The target was a cupin from Streptomycetaceae, or possibly one domain of it: MDWERLSERPGLDPYLQELALFLDAHFARTFGLLWPENDPVVPLDAGGSPDAALAAYVATGLTALLGWKVAHATGARPPSGHVLVIQSAGSSHWTVLSPGDVAAEVSTLSGEALYLPSGCRSSAVHSDDARHVILVVTDPEEGPPAPPAAPAADGLQG

The starting binder was an 82-residue miniprotein: MSAKERRRERLERLRREVAAIARRRNNPNLEIEGDGFRLTIIRTGRNPETDTVNALASIFYRSDGRLSPATFSLTLDARLRR

Predicted starting complex, target first:
Amino acid sequence: MDWERLSERPGLDPYLQELALFLDAHFARTFGLLWPENDPVVPLDAGGSPDAALAAYVATGLTALLGWKVAHATGARPPSGHVLVIQSAGSSHWTVLSPGDVAAEVSTLSGEALYLPSGCRSSAVHSDDARHVILVVTDPEEGPPAPPAAPAADGLQG
Amino acid sequence: MSAKERRRERLERLRREVAAIARRRNNPNLEIEGDGFRLTIIRTGRNPETDTVNALASIFYRSDGRLSPATFSLTLDARLRR
């Protein structure tokens, strides 16, 4: 990605640029906690909830900047895959277990973003006023590491 | 002092510490491993009007077997090799 050209684009929200840079640096590598410099400038024309407006703004903006699919997770089921969590209110304390790393404990304050790569496990304790925007992030060029069929075929004859 | 004010002060302190590490190494675009920390700096752009470099820093402090992560933006002096 050519980040110098992104910084020259008129009307680019520095919040979205920072979040896109954060994701590009961490995606499919390590979990991360972003301490943002910028607050989002969400358009004031929505009749929906502030979290729904933020989710749509970030999903649209990151999709455009990264060329990845970024979608708001709205169901009752926890999402799978690569997850971006924005702490929209309150605070949370997380225990994060990444494959191949030691456990980490991290707190998210309002405005901060937590990225959890695919295969990460987490648990959290939330403040009473905690709210989150949860986004699922998919790079269309990322293939899952499928096990090769060859190991199972080495000893088998149809 | 509120948790948000403490986080802001920690962010500013980390920005200064990372800039100092990058200056001492005379190479601000690397994975840097020190005593009790791992730091990655990625240059993300240059401002020719101010002769500065925009960067993203990702640091993991290792203390007592635990990781303490932070990723944040900062500005570096483009003349780091002097």

The site combined a helical face of the target (E18, L21, F22, A25, H26), a loop (T30, F31) and strands (L33 to W35, A104 to S107, L109, E112). The binder's fourth strand paired with the backbone of target L33 and W35, its first helix covered W35, and its second and third strands faced the helical surface and loop. Below, edited residues are the binder's, and their partners are the target's unless stated otherwise.

All structures and binding effects here were computed, and none was measured.

## Candidate 1: R10E/T71A

R10, in the first helix, lay against target W35. T71, in the fourth strand, touched F22 and L34, hydrogen-bonded to H26 and paired with L33 and W35. Predicted binding was improved, and this design became the parent, the base for further edits. E10 still met W35, while A71 kept everything except the H26 bond. Binder L56 now reached F22, perhaps because alanine left room, though neither edit was tested alone.

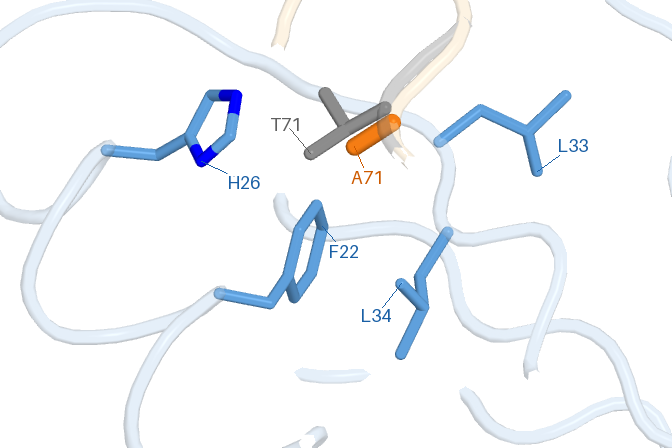
T71A is shown with the old side chain in gray, the new one in orange, and target F22, H26, L33 and L34 in blue. The close-ups each come from a single predicted structure, whose polar contacts are dashed; a bond that most other predictions lack is treated as absent in the text.

## Candidate 2: K4L/L11M/S58I/A70Q

K4 grazed target L109 and S110, L11 and A70 rested on W35, and S58, in the third strand, hydrogen-bonded to H26. Predicted binding was much weaker, and the binder could not be placed reliably. Isoleucine cannot make serine's hydrogen bond and glutamine might have crowded W35, but the cause was not isolated.

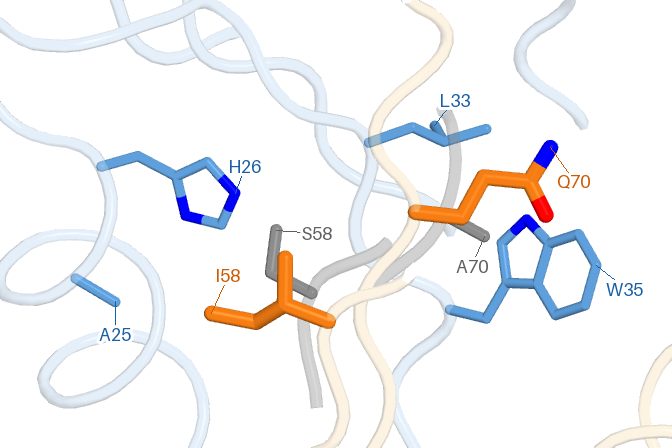
A70Q and S58I are shown with target A25, H26, L33 and W35.

## Candidate 3: R7Y/L11V/P69V/S73M

R7 touched target W35 and L109 and formed a salt bridge with E112. L11 met W35, P69 met F31 and V106, and S73 hydrogen-bonded to E18. The candidate was far inferior by the score, with an uncertain binding mode. Losing the charge opposite E112 was one plausible cost.

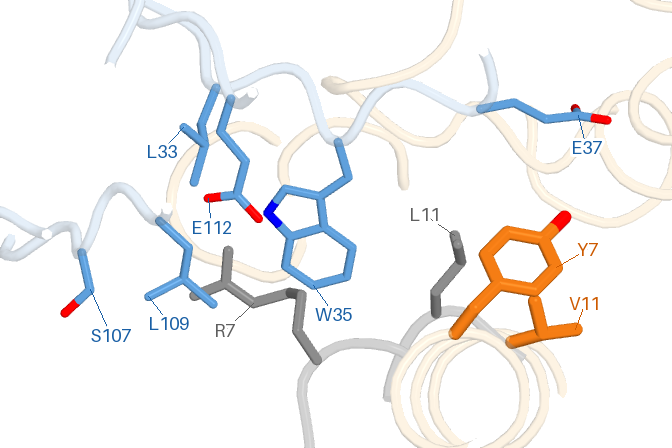
R7Y and L11V, overlaid on the parent's pose, appear with target W35, L109 and E112.

## Candidate 4: I42Y/R43N/S58Q/A70W

In the second strand, I42 rested on target A25 and R43 skimmed W3 and E4. S58 bonded to H26, and A70 touched W35. These edits were predicted to weaken binding greatly, and no dependable arrangement emerged. Enlarging positions 42, 58 and 70 together may have overfilled the interface.

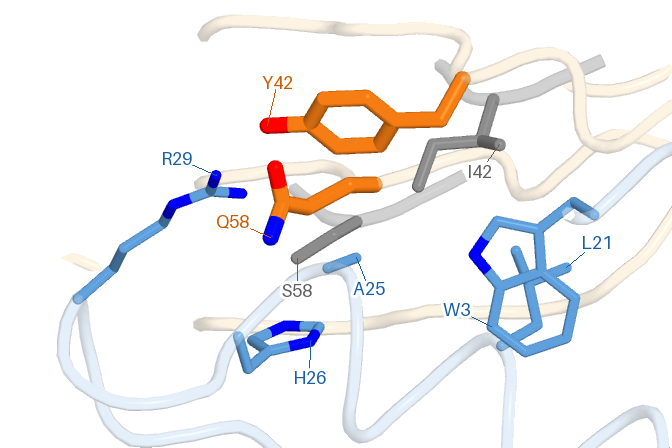
I42Y and S58Q are drawn beside target L21, A25 and H26.

## Candidate 5: F60P

F60, in the third strand, lay against the target loop at T30 and F31. Predicted binding was sharply reduced. Proline made no persistent contact with the target. It probably could not reach the loop, and its lack of a backbone amide hydrogen may also have disturbed the strand.

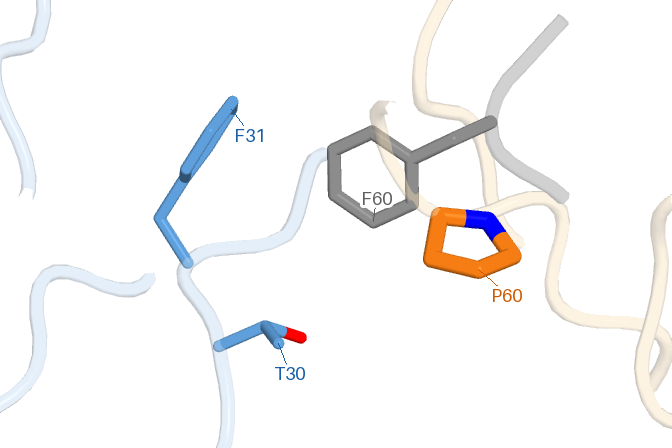
F60P is shown with target T30 and F31.

## Candidate 6: F72V

F72, in the fourth strand, only brushed target L34 and W35. The edit was predicted to weaken binding severely, leaving the placement unresolved. Such light contacts did not explain the loss; the ring may instead have supported the binder's own fold.

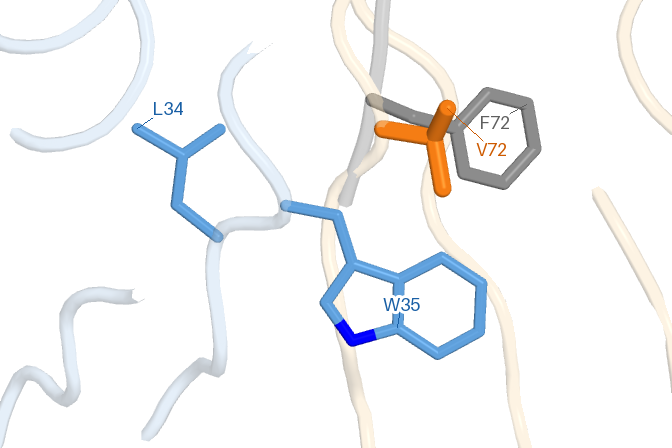
F72V appears beside target L34 and W35.

## Candidate 7: K4R

K4, early in the first helix, made glancing contact with target L109 and S110. Predicted binding was essentially unchanged, so the parent was kept. R4 hydrogen-bonded to the backbone of S110, and binder R7 to that of S107. Such peripheral bonds may gain little over bonds to water.

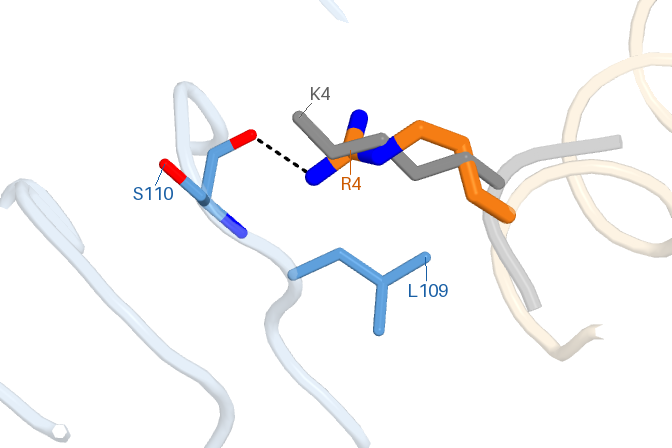
K4R is drawn with target L109 and S110.

## Candidate 8: K4L/S58Y/F60A/Y61F

K4 sat lightly against target L109 and S110, S58 bonded to H26, F60 covered T30 and F31, and Y61 grazed W35. Predicted binding fell steeply, with no trustworthy model of the complex. Adding bulk near H26 while removing it near F31 may have spoiled the third strand's fit.

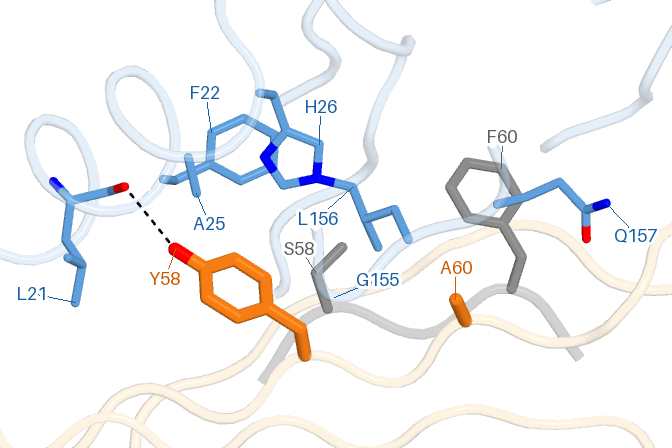
S58Y and F60A are shown with nearby target residues, including F22, A25 and H26.

## Candidate 9: L14V

L14 was among the helix residues covering target W35. The variant proved far inferior by the score. V14 still touched W35, and binder R7 gained a hydrogen bond to the S107 backbone, so the contacts gave no explanation. Valine is shorter and less suited to helices than leucine, which may have mattered.

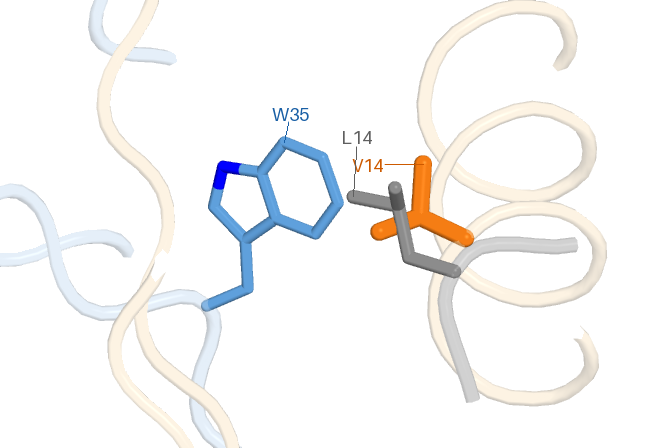
L14V appears next to target W35.

## Candidate 10: P69A

P69, in the fourth strand, contacted target F31 and V106. Predicted binding was stronger, and this candidate became the parent. A69 kept F31 but lost V106. Nearby, binder L67 settled against A104 and paired its backbone with E105, while binder S68 also hydrogen-bonded to the E105 backbone. Removing proline's constraint probably let this stretch align with the target strand.

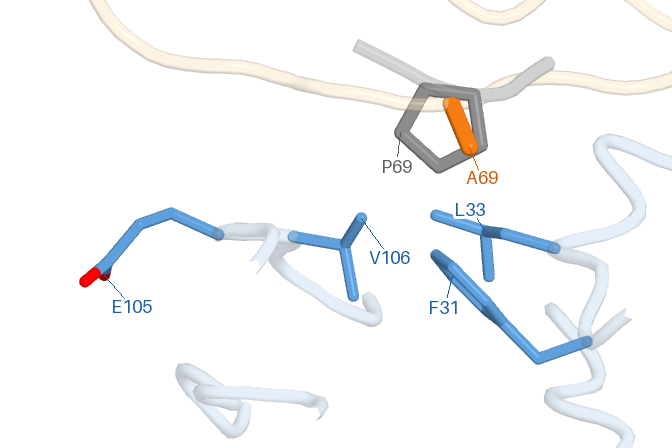
P69A is shown with target F31, L33, E105 and V106.

## Candidate 11: E10S/L14Q/F60S/F72I

E10 and L14 lay against target W35, F60 met T30 and F31, and F72 skimmed L34 and W35. Predicted binding was greatly reduced, and the binder's position was uncertain. Positions 14, 60 and 72 had each been sensitive to single edits, so any of them could have contributed.

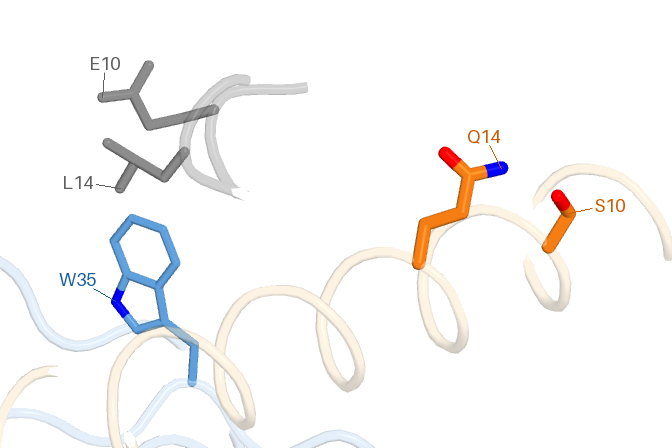
L14Q and E10S, superposed on the parent's pose, appear with target W35.

## Candidate 12: A3L/R43Y/L67F/S73P

A3 touched target L109, R43 grazed W3, L67 met A104 and paired with E105, and S73 bonded to E18. The set was predicted to weaken binding substantially and gave no reliable pose. Proline in the pairing strand was a reasonable suspect, although the larger residues might also have clashed.

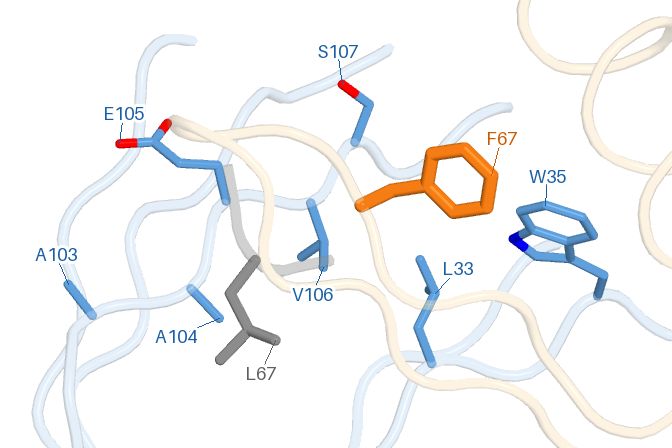
L67F, laid onto the parent's pose, is shown with target A104, E105 and V106.

## Candidate 13: A69P/A71V

A69 touched target F31; A71 touched F22 and L34 and paired with L33 and W35. Predicted binding was much weaker. Both positions kept those contacts, and V71 added H26. However, binder L67 and S68 lost their bonds to E105, consistent with proline's return. Binder L56 also left F22, suggesting that a branched side chain at 71 kept them apart, as threonine may have done.

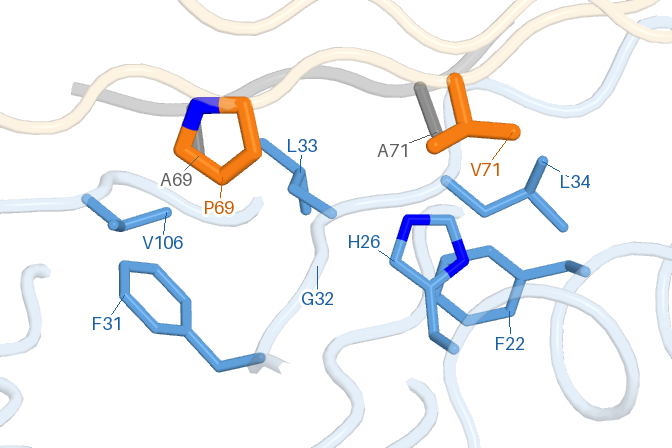
A71V and A69P are drawn with target F22, H26, F31, L34 and V106.

## Candidate 14: F60L/L67A

F60 covered target T30 and F31, while L67 rested on A104 and paired with E105. By the score this candidate was far inferior, and its docking was doubtful. Both edits trimmed nonpolar side chains, possibly leaving too little surface buried.

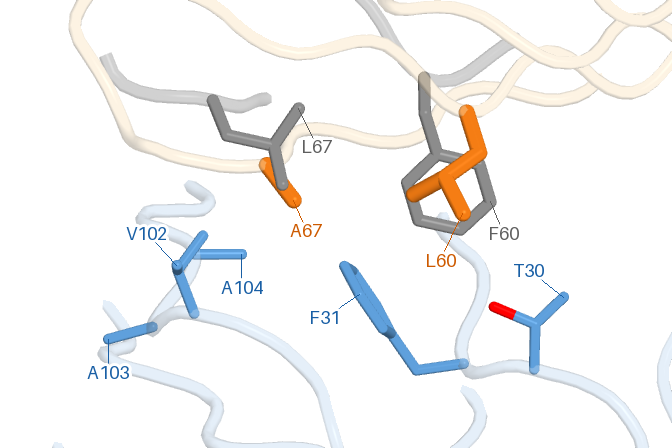
L67A and F60L appear with target T30, F31 and A104.

## Candidate 15: R43L

R43 made only marginal contact with target W3. Predicted binding dropped markedly. L43 grazed W3 too, but binder A3 lost L109 and binder I42 lost A25. That suggested a shift of the binder, though the local contacts did not reveal why.

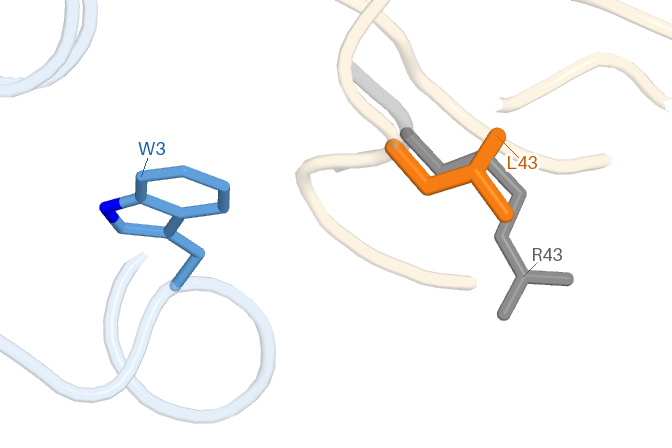
R43L is shown beside target W3.

## Candidate 16: R7N/A71L

R7 lay against target W35 and L109 and formed the E112 salt bridge. A71 faced F22 and L34 within the strand pairing. Predicted binding was heavily reduced, without a credible placement. Asparagine lacks arginine's reach and charge, and leucine may have been too large at 71; either could have been responsible.

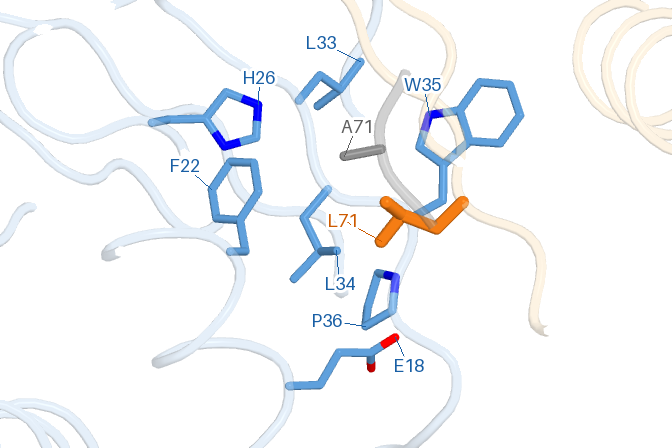
A71L, overlaid on the parent's pose, is drawn with target F22, H26, L34 and W35.

## Candidate 17: K4A/G45L/S58D/A71R

In this parent, K4 hydrogen-bonded to the backbone of target S110, and G45 had no lasting contact. S58 bonded to H26, and A71 met F22 and L34 while pairing with L33 and W35. The edits were predicted to weaken binding drastically, leaving the complex ill defined. Burying arginine in alanine's small, nonpolar space was one likely difficulty.

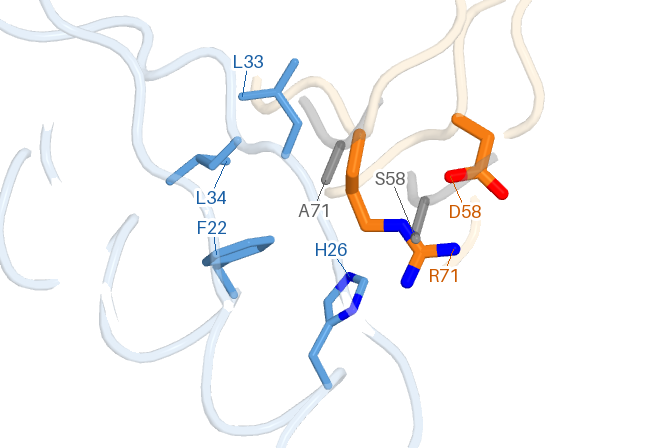
A71R and S58D are shown with target F22, H26, L33 and L34.

## Candidate 18: K4Y/Y61F

K4 bonded to the target's S110 backbone, and Y61 brushed W35. Predicted binding was far weaker, and the binder found no convincing position. These modest contacts hardly accounted for it, and the roles of the lysine and the tyrosine hydroxyl remained unseparated.

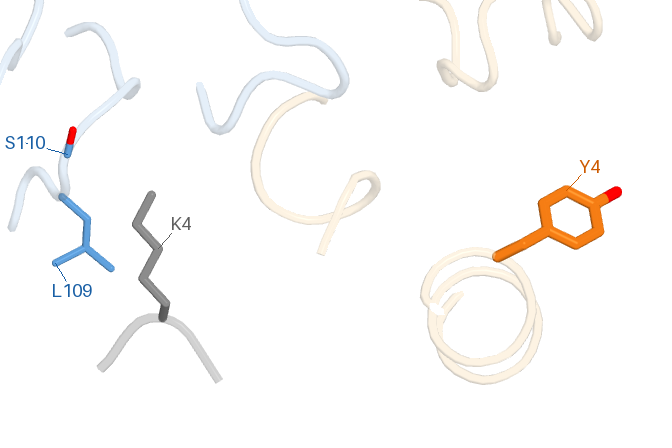
K4Y, superposed on the parent's pose, appears with target L109 and S110.

## Candidate 19: R43A/F60K/S63K/S73F

R43 grazed target W3, F60 covered T30 and F31, S63 had no stable partner, and S73 bonded to E18. Predicted binding was improved, and all four edits were kept. K60 still lay against F31 and hydrogen-bonded to its backbone and to T30. F73 spread over E18, L21 and L34, while A43 and K63 made no lasting contact. Binder L56 lost L21 and F22, and binder A71 lost L34. Lysine's long stem and polar tip may have suited the loop, and phenylalanine the nonpolar patch, but no edit could be credited individually.

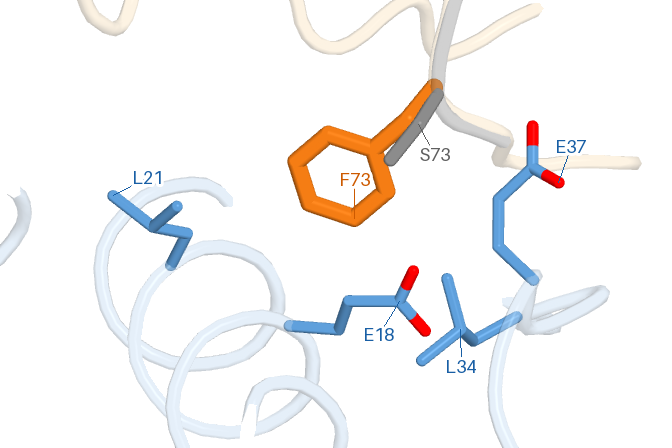
S73F is shown with target E18, L21, L34 and E37.

## What this target wants

Candidate 19 was the best design overall, carrying R10E/R43A/F60K/S63K/P69A/T71A/S73F. Its modelled interface was confident, and its predicted binding was far stronger than the starting binder's.

The final sequence was: MSAKERRREELERLRREVAAIARRRNNPNLEIEGDGFRLTIIATGRNPETDTVNALASIKYRKDGRLSAAAFFLTLDARLRR

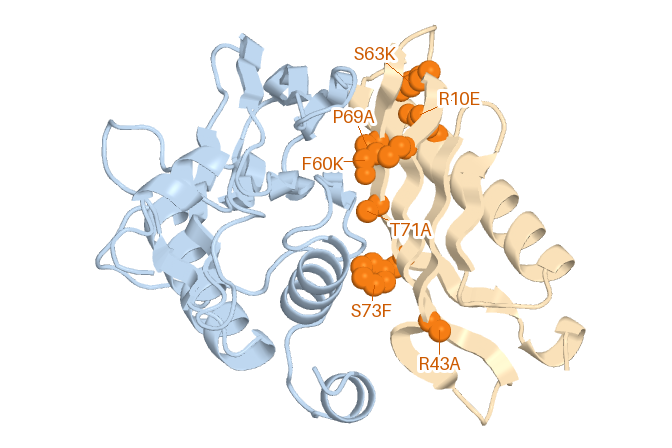
The whole final complex shows the target in pale blue, the binder in pale orange, and side chains that differ from the start as orange spheres.

The predictions favor a fourth strand that pairs with target L33, W35 and E105, with alanine at binder positions 69 and 71. They also favor keeping the residues around target W35: binder L11, L14 and A70, plus R7, whose charge meets target E112. Binder R15 supplies a further salt bridge to target E37, though it was never varied.

On the other flank, the best design used a small polar residue at 58 for target H26, a long side chain at 60 for T30 and F31, and an aromatic ring at 73 against L21 and L34. Support for these choices, as for 7, 11, 70 and 71, came mostly from combined edits.

The predictions argue against proline at binder positions 60 and 69, valine at 14 and 72, leucine at 43 and, less directly, added bulk at 58, 70 and 71. Even residues that scarcely meet the target, such as binder F72, appear worth preserving, and extra hydrogen bonds at the rim need not improve predicted binding.